# Mutations in an antibody Fv directed at a sponge death domain-containing protein

Target, a death domain-containing protein from Amphimedon queenslandica: IKDLDIVIKELITNQHLPSAVWQRLGLQLGLYYEPRLVDIDEKHRGDPVKCFYECMSAWLKGEDKVREKGDPSWSSLATALDAIEEKSIASYIRDKYPHS

Starting Fv: VH: DVQLQESGPSLVKPSQTLSLTCSVTGDSITNQNWSWIRKFPGNRLEYMGYVDSRGNAYYNPSLKSRISITRDTSKNQYYLDLNSVTTEDTATYYCANRNGDYWGQGTLVTVSA VL: DIVLTQSPATLSVTPGNSVSLSCRASQSVHLFLHWYQQKSHESPRLLIKYADFRASGIPSRFSGSGSGTDFTLSINSVETEDFGMYFCQQSDDEPYTFGGGTKLEIK

Predicted structure:
């Protein structure tokens, strides 16, 4: 899972993940709410694709407390999606990207 | 529907400040990011900068010492000030939301003695 | 600054035929590449956002592809209203930049 373009396409374009959940997803992945997630939202207000991209980019770089939650992977993304009650999307990710 | 309209002078003398206003209707300007873009003669577009939902501005470095983008949320307007203009600043100036969905009609500003 | 190089500079086409326009970035812009159309005396019109997502109200004959540094705008069965300038624009890194444009004209 090193191609953020694919991640954004799966979550935003194909699965229509609501913009509000990107912050909850970022928290679940180990990112700080303030200043990181707040700054992303305020800089890119109205552009959920950019917000998700910046959030996922920070996740893949291991920013904040991400490494304490485990290394980034499709599996860990699916687990985080489950944790924010996006179980349909989590199942879709697990089915499409097993063992990665 | 969101609509944008530029207003300001069509002729500015060299060394003066070019000041433009973008009036936004149909949404609060605090809900999006708002840009100024200009088109030079010869079909070259330049992204001049934008202001984010907090009111922080981000400028093209080529213009940084001369450009100011500000807003007035009570009037639902945002502004371009470009200092010390030369004839090379002659262009059509557009306001637009940063996402690019909504554009003003554009205003031609000529810098001439 | 990220330089976007569009090719060709001018593309002549007979209505009904299909065309492809190229945009190359000097460094990866990931998916943050957008396509605009601009006709004479009009404001730019967003066609494609994020490389391949059609903007609202854009006919399906327009499609985008690519990621990273190489991007393509395709127009299937060009119509007479499609003639004009086409610009790519990146929003990956500031300052945001435009390509030099491709003029689509009637053959």
């Amino acid at each position: 899972i090193k191609d953020l373009d694919i991640v954004i396409k799966e979550l935003i374009t194909n699965q229509h993940l609501p913009s509000a959940v990107w912050q909850r997803l970022g928290l679940q992945l180990g990112l700080y709410y303030e200043p990181r997630l707040v700054d992303i939202d305020e800089k890119h207000r109205g552009d959920p694709v950019k917000c998700f991209y910046e959030c996922m980019s920070a996740w893949l770089k291991g920013e904040d407390k991400v490494r304490e939650k485990g290394d980034p992977s499709w599996s860990s993304l699916a687990t985080a999606l489950d944790a924010i009650e996006e179980k349909s999307i989590a199942s879709y990710i697990r089915d499409k990207y097993p063992h990665s | 529907d969101v609509q944008l309209q530029e207003s300001g002078p069509s002729l500015v003398k060299p060394s003066q400040t070019l000041s433009l206003t973008c009036s936004v209707t149909g949404d609060s300007i605090t809900n999006q990011n708002w840009s100024w873009i200009r088109k030079f003669p010869g079909n070259r577009l330049e992204y001049m900068g934008y202001v984010d939902s907090r009111g922080n501005a981000y400028y093209n470095p080529s213009l940084k010492s001369r450009i100011s983008i500000t807003r007035d949320t009570s009037k639902n307007q945002y502004y371009l000030d470009l200092n010390s203009v030369t004839t090379e600043d002659t262009a059509t100036y557009y306001c637009a939301n940063r996402n690019g969905d909504y554009w003003g009609q554009g205003t031609l500003v000529t810098v001439s003695a | 600054d990220i330089v976007l190089t569009q090719s060709p500079a001018t593309l002549s086409v007979t209505p009904g035929n299909s065309v492809s326009l190229s945009c190359r970035a000097s460094q990866s812009v990931h998916l943050f590449l957008h396509w605009y159309q601009q006709k004479s005396h009009e404001s730019p019109r967003l066609l494609i956002k994020y490389a391949d997502f059609r903007a609202s109200g854009i006919p399906s004959r327009f499609s985008g592809s690519g990621s990273g540094t190489d991007f393509t705008l395709s127009i299937n069965s060009v119509e007479t209203e499609d003639f004009g300038m086409y610009f790519c624009q990146q929003s990956d890194d500031e300052p945001y930049t435009f390509g030099g444009g491709t003029k689509l004209e009637i053959k």

The site comprises the target's H44–D47 loop and nearby helical residues, including D5, I8, D39, E42, K43, V49, K50 and Y53. Binder residues carry the prefix H: (heavy chain) or L: (light chain), and target residues have none. Numbering is sequential along each chain. All structures and binding effects, however plausible, are computed predictions rather than measurements. Each variant derives from the baseline, the best design up to that point.

## H:Y50Q/H:R54N/L:Y50V

H:Y50 grazes K43, H:R54 forms salt bridges with D39 and E42, and L:Y50 hydrogen-bonds to D47 and rests against V49. The variant is predicted to bind far more weakly than the starting design and is dropped. No reliable pose emerges. Losing charge pairs and a hydrogen bond together may be responsible.

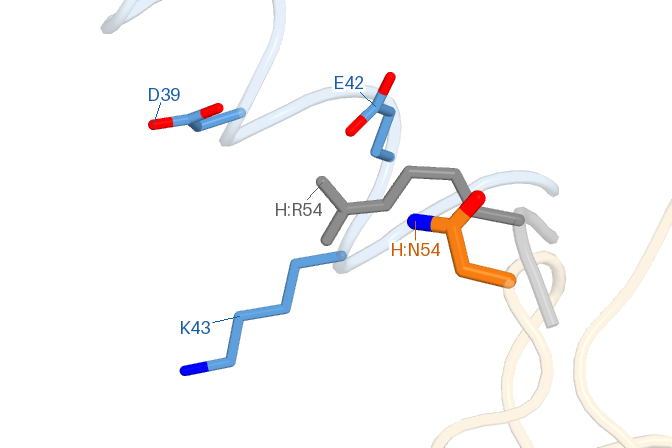
H:R54N with target D39, E42 and K43, showing the old side chain in gray, the new in orange and the target's residues in blue. Throughout, dashed lines are the polar contacts of just the one model drawn; the text counts only contacts that most of the models share.

## L:F53M

L:F53 has no persistent contact with the target. Methionine here is expected to make the binder superior to the baseline and is carried forward. It makes no persistent contact either, so the contacts do not explain the gain.

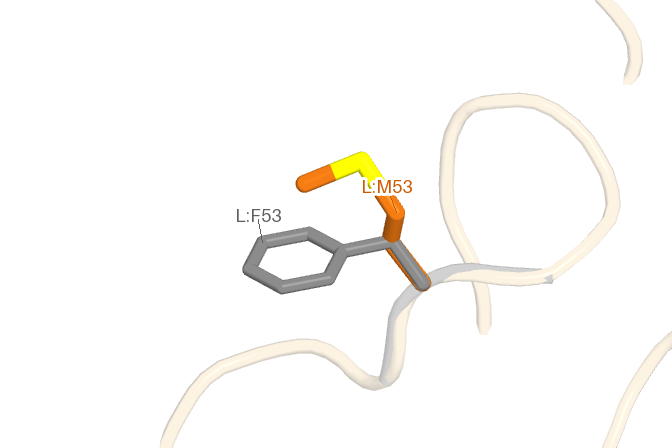
L:F53M, with the old binder superposed on the new pose and no target residue near enough to draw.

## H:N33L/H:R98N/L:H30K

H:N33 and H:R98 hydrogen-bond to the K43 backbone. H:R98 also bonds to H44 and pairs with D47, while L:H30 contacts D5 and Y53. With these mutations, predicted engagement is severely impaired, and the baseline stands. The pose is too uncertain to interpret, though removing the arginine's network probably contributes.

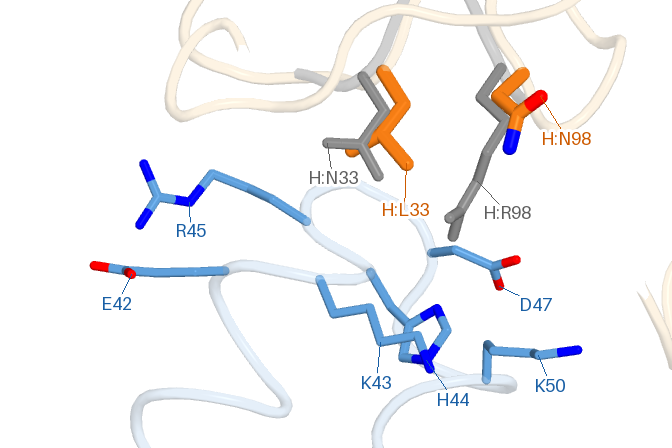
H:N33L/H:R98N with target E42–R45, D47 and K50.

## H:R98N

This variant changes only the arginine linking K43, H44 and D47. The mutation is computed to reduce affinity and is rejected. Asparagine keeps no stable contact, presumably because it lacks the reach and positive charge that suit this loop.

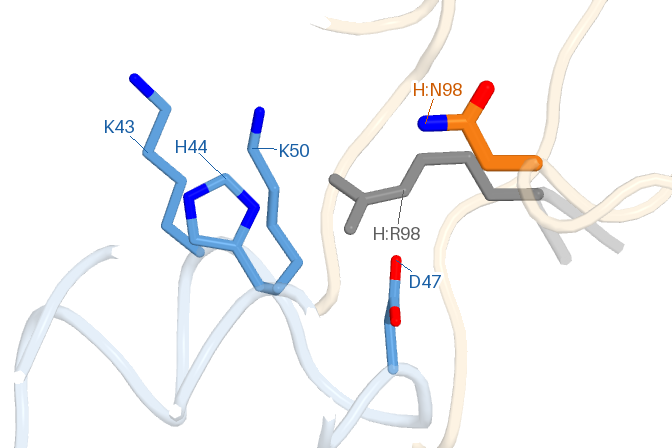
H:R98N with target K43, H44, D47 and K50.

## H:R54M/H:Y58H/L:D92T

H:R54 pairs with D39 and E42, H:Y58 lies against K43, and the L:D92 backbone bonds to K50. The variant falls far short of the baseline in modelled binding and is discarded. It cannot be placed reliably. Methionine cannot form salt bridges, a plausible but unisolated cause.

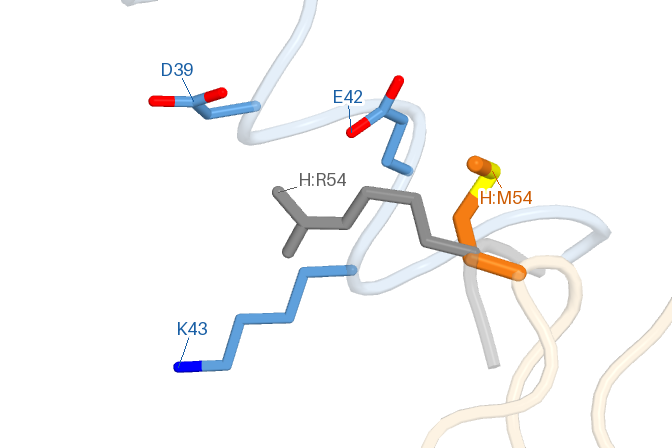
H:R54M with target D39, E42 and K43.

## H:Q32Y/H:R98N/L:H30K

H:Q32 brushes R45, H:R98 holds K43, H44 and D47, and L:H30 touches D5 and hydrogen-bonds to Y53. The prediction flags an affinity loss, so the baseline stays. H:Y32 only skims R45 and G46, H:N98 disengages, and L:K30 retains just packing against Y53. A new bond from the H:T30 backbone to R45 apparently cannot compensate for the missing arginine.

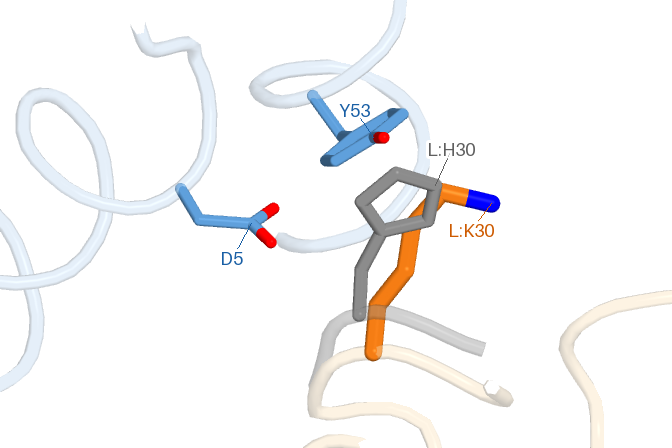
L:H30K with target D5 and Y53.

## H:N33L/H:N99T/L:H30K

H:N33 and H:N99 bond to the backbones of K43 and G46, respectively, and L:H30 meets D5 and Y53. This variant is the stronger predicted binder and becomes the baseline.

H:L33 now lies against H44 and R45, H:T99 against D47, and L:K30 against Y53. The H:T30 backbone bonds to R45, while H:Y58 loses K43 and L:D92 loses K50. Closer packing around the loop may outweigh the lost hydrogen bonds, although no single mutation can be credited.

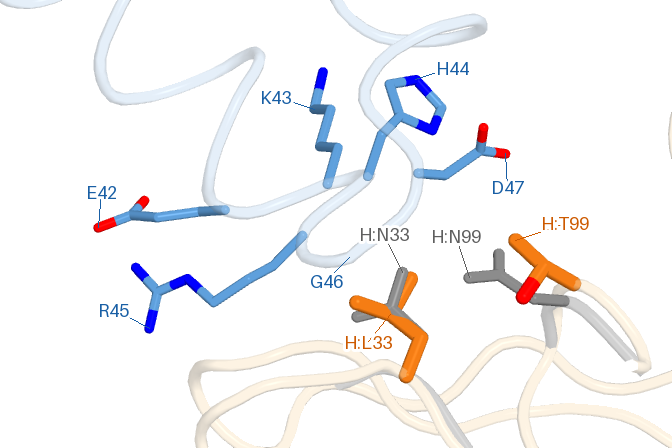
H:N33L/H:N99T with target residues E42 through D47.

## L:L31M/L:Y50D

L:L31 contacts I8, while L:Y50 bonds to D47 and touches V49. The pair is expected to bind better than the baseline and is adopted.

L:M31 spans I8 and V49. L:D50 still touches V49 but puts a negative charge near D47, which is normally unfavorable. Meanwhile, L:K49 gains a salt bridge with D47, L:M53 reaches V49, and H:R54 recovers the D39 pairing seen in the starting design. These additions plausibly offset the repulsion.

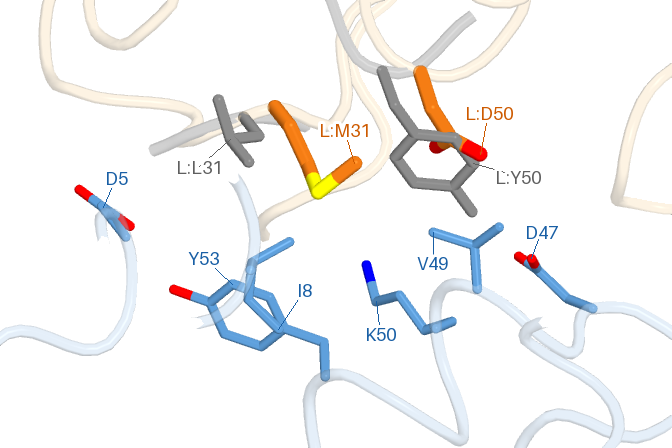
L:L31M/L:Y50D with target D5, I8, D47, V49, K50 and Y53.

## L:F32W/L:D50M/L:M53I

L:F32 sits against K50 and Y53, L:D50 against V49 near D47, and L:M53 against I12 and V49. If the binder takes on these mutations, modelled engagement is greatly impaired, so none is kept. No dependable pose results. A larger ring or a branched side chain might disturb the packing.

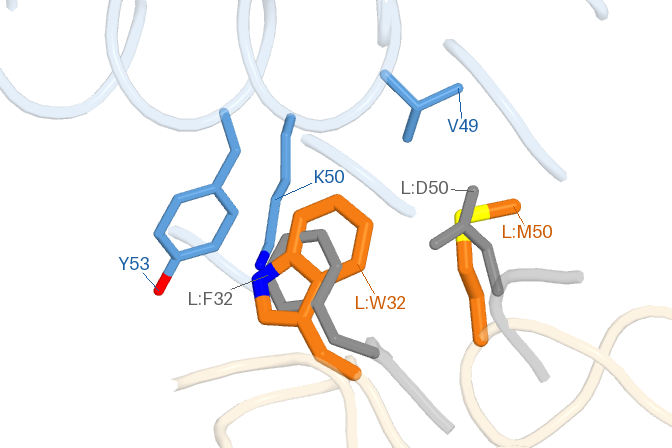
L:F32W/L:D50M with target V49, K50 and Y53.

## H:L33D/H:R98N

H:L33 covers H44 and R45, and H:R98 engages K43, H44 and D47. The pair is computed to be strongly affinity-reducing and is rejected. H:D33 merely grazes K43 and R45, H:N98 loses its hold, and the H:S53–E42 packing and H:R54–D39 bridge disappear. Removing two supports from the same loop likely loosens the neighboring contacts too.

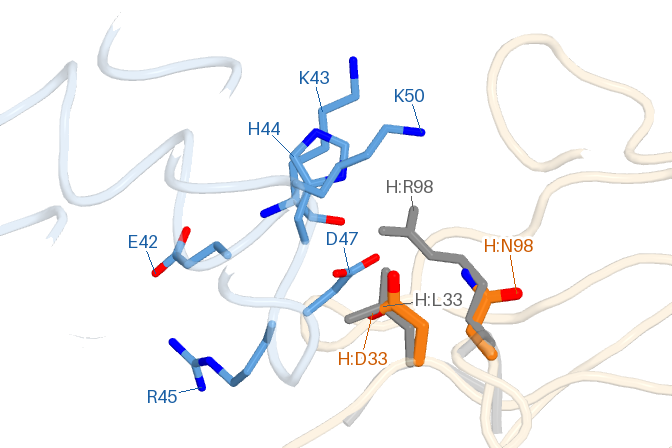
H:L33D/H:R98N with target E42–R45, D47 and K50.

## L:S91L

L:S91 hydrogen-bonds to K50 through its own backbone. The leucine variant underperforms the baseline in predicted binding and is set aside. That bond survives, but H:L33–H44 and H:S53–E42 packing are lost, along with the H:R54–D39 bridge. The added bulk may shift how the heavy chain sits on the target.

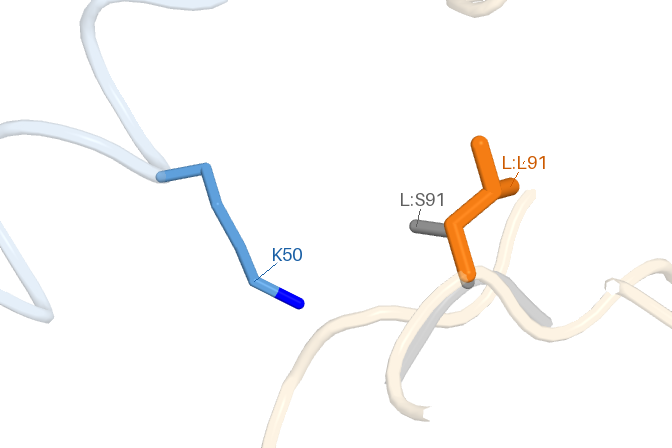
L:S91L with target K50.

## H:T99N/L:D50Y

Both mutations restore starting residues. H:T99 touches D47, and L:D50 lies near D47 against V49. The calculation points to lower affinity, leaving the baseline unchanged. The hydrogen bonds from H:N99 to G46 and from L:Y50 to D47 return, but the L:K49–D47 bridge and H:S53–E42 packing vanish. The lost contacts may be worth more than the recovered bonds.

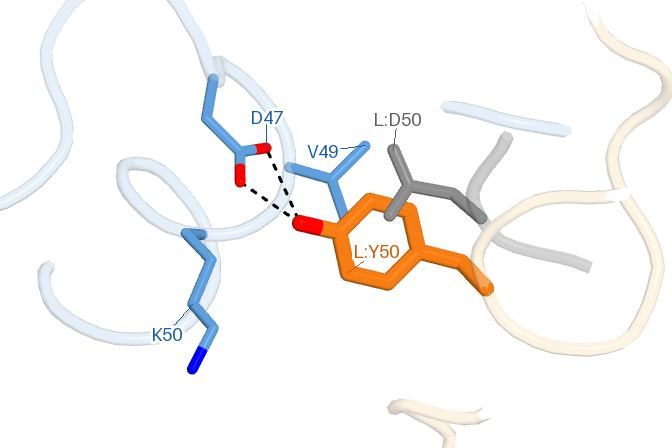
L:D50Y with target D47, V49 and K50.

## H:N31S/L:S91L

H:N31 lightly touches R45 and G46, and the L:S91 backbone bonds to K50. The variant is predicted to be the weaker binder and is dropped. Both positions keep their contacts, yet H:L33–H44 packing, H:S53–E42 packing and the L:K49–D47 bridge are lost. L:S91L, unfavorable alone, is the likelier cause.

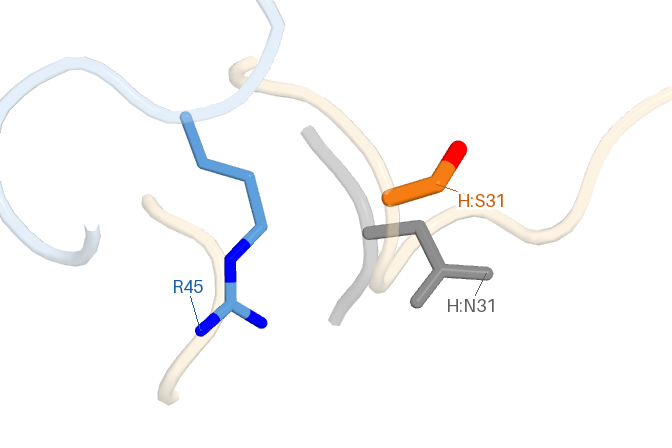
H:N31S with target R45.

## H:R54K/H:T99N

H:R54 bridges D39 and E42, and H:T99 rests on D47. Binding is expected to be inferior to that of the baseline, which is retained. H:K54 pairs only with E42, H:N99 adds a bond to the G46 backbone, and H:S53 loses its E42 packing. Arginine's broad charged group probably spans two acids better than lysine's amine, though the two mutations are not separated.

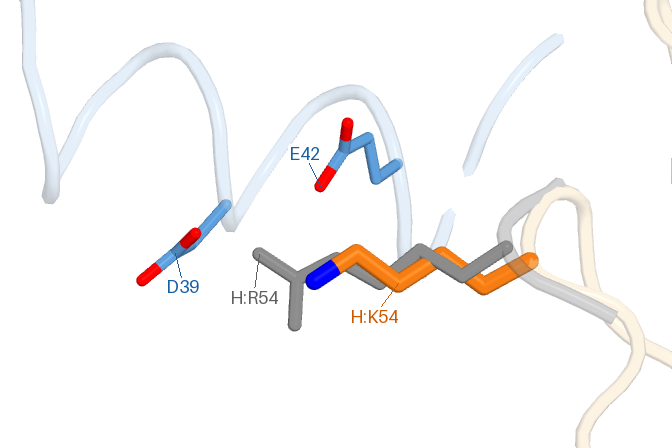
H:R54K with target D39 and E42.

## H:S53N/L:K30I/L:F32H

H:S53 bonds to the E42 backbone and nestles against E42 and R45. L:K30 touches Y53, and L:F32 touches K50 and Y53. Predicted engagement drops sharply with these mutations, and they are discarded. The binding mode is unresolved. Crowding near E42 and poorer packing against Y53 are possible explanations.

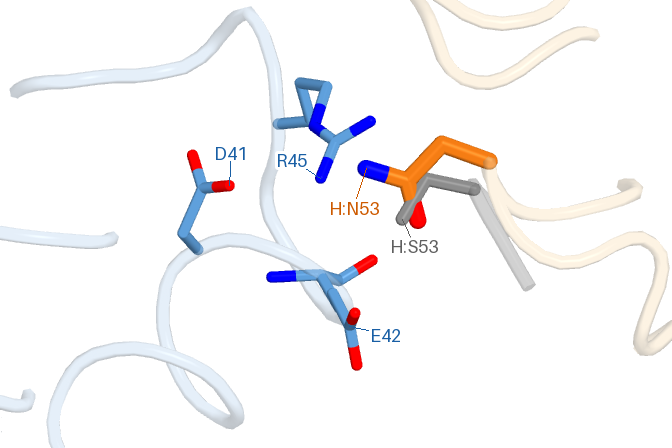
H:S53N superposed on the earlier design's pose, with target D41, E42 and R45.

## L:D52S

L:D52 makes only glancing contact with T13. The mutation is modelled as affinity-reducing and is not kept. Serine has no lasting contact, and H:S53–E42 packing lapses on the other chain. The local contacts offer no clear explanation.

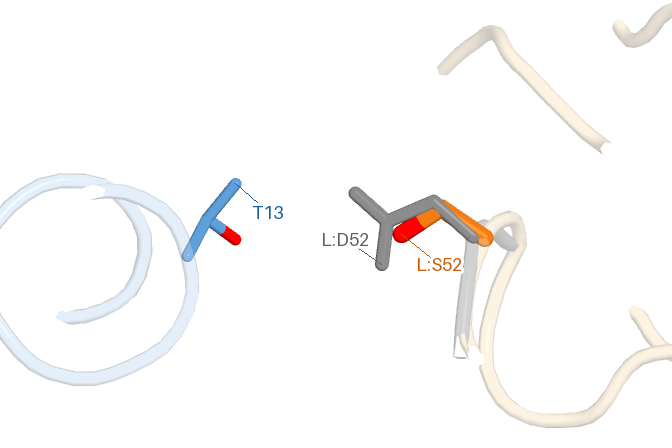
L:D52S with target T13.

## Final design and target preferences

The best design carries H:N33L/H:N99T/L:H30K/L:L31M/L:Y50D/L:F53M. It is predicted to bind far better than the starting Fv, with a confidently modelled interface.

Final Fv: VH: DVQLQESGPSLVKPSQTLSLTCSVTGDSITNQLWSWIRKFPGNRLEYMGYVDSRGNAYYNPSLKSRISITRDTSKNQYYLDLNSVTTEDTATYYCANRTGDYWGQGTLVTVSA VL: DIVLTQSPATLSVTPGNSVSLSCRASQSVKMFLHWYQQKSHESPRLLIKDADMRASGIPSRFSGSGSGTDFTLSINSVETEDFGMYFCQQSDDEPYTFGGGTKLEIK

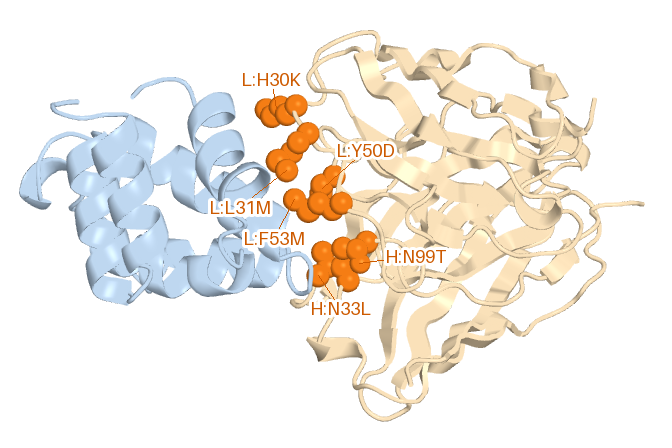
The final complex, with the target pale blue, the binder pale orange and side chains that differ from the start as orange spheres.

The predictions favor positive charges at the target's acids: arginine at H:98 for D47 and the adjoining loop, arginine at H:54 for D39 and E42, and lysine at L:49 for D47. Of these, only H:R98 is tested alone.

They also favor leucine at H:33 and threonine at H:99 against the loop, methionines at L:31 and L:53 over hydrophobic I8, I12 and V49, and L:K30 and L:F32 against Y53. Aspartate at L:50 is compatible with nearby D47, perhaps because of L:K49. These preferences rest mostly on combined mutations. Serine suits H:53 beside the E42 backbone and L:91 beside K50.

The changes to avoid are shortening the two arginines, enlarging L:S91 to leucine and replacing L:D52 with serine. Aspartate at H:33 and other rings at L:32 also warrant caution, since each appears only in a combination with much weaker predicted binding.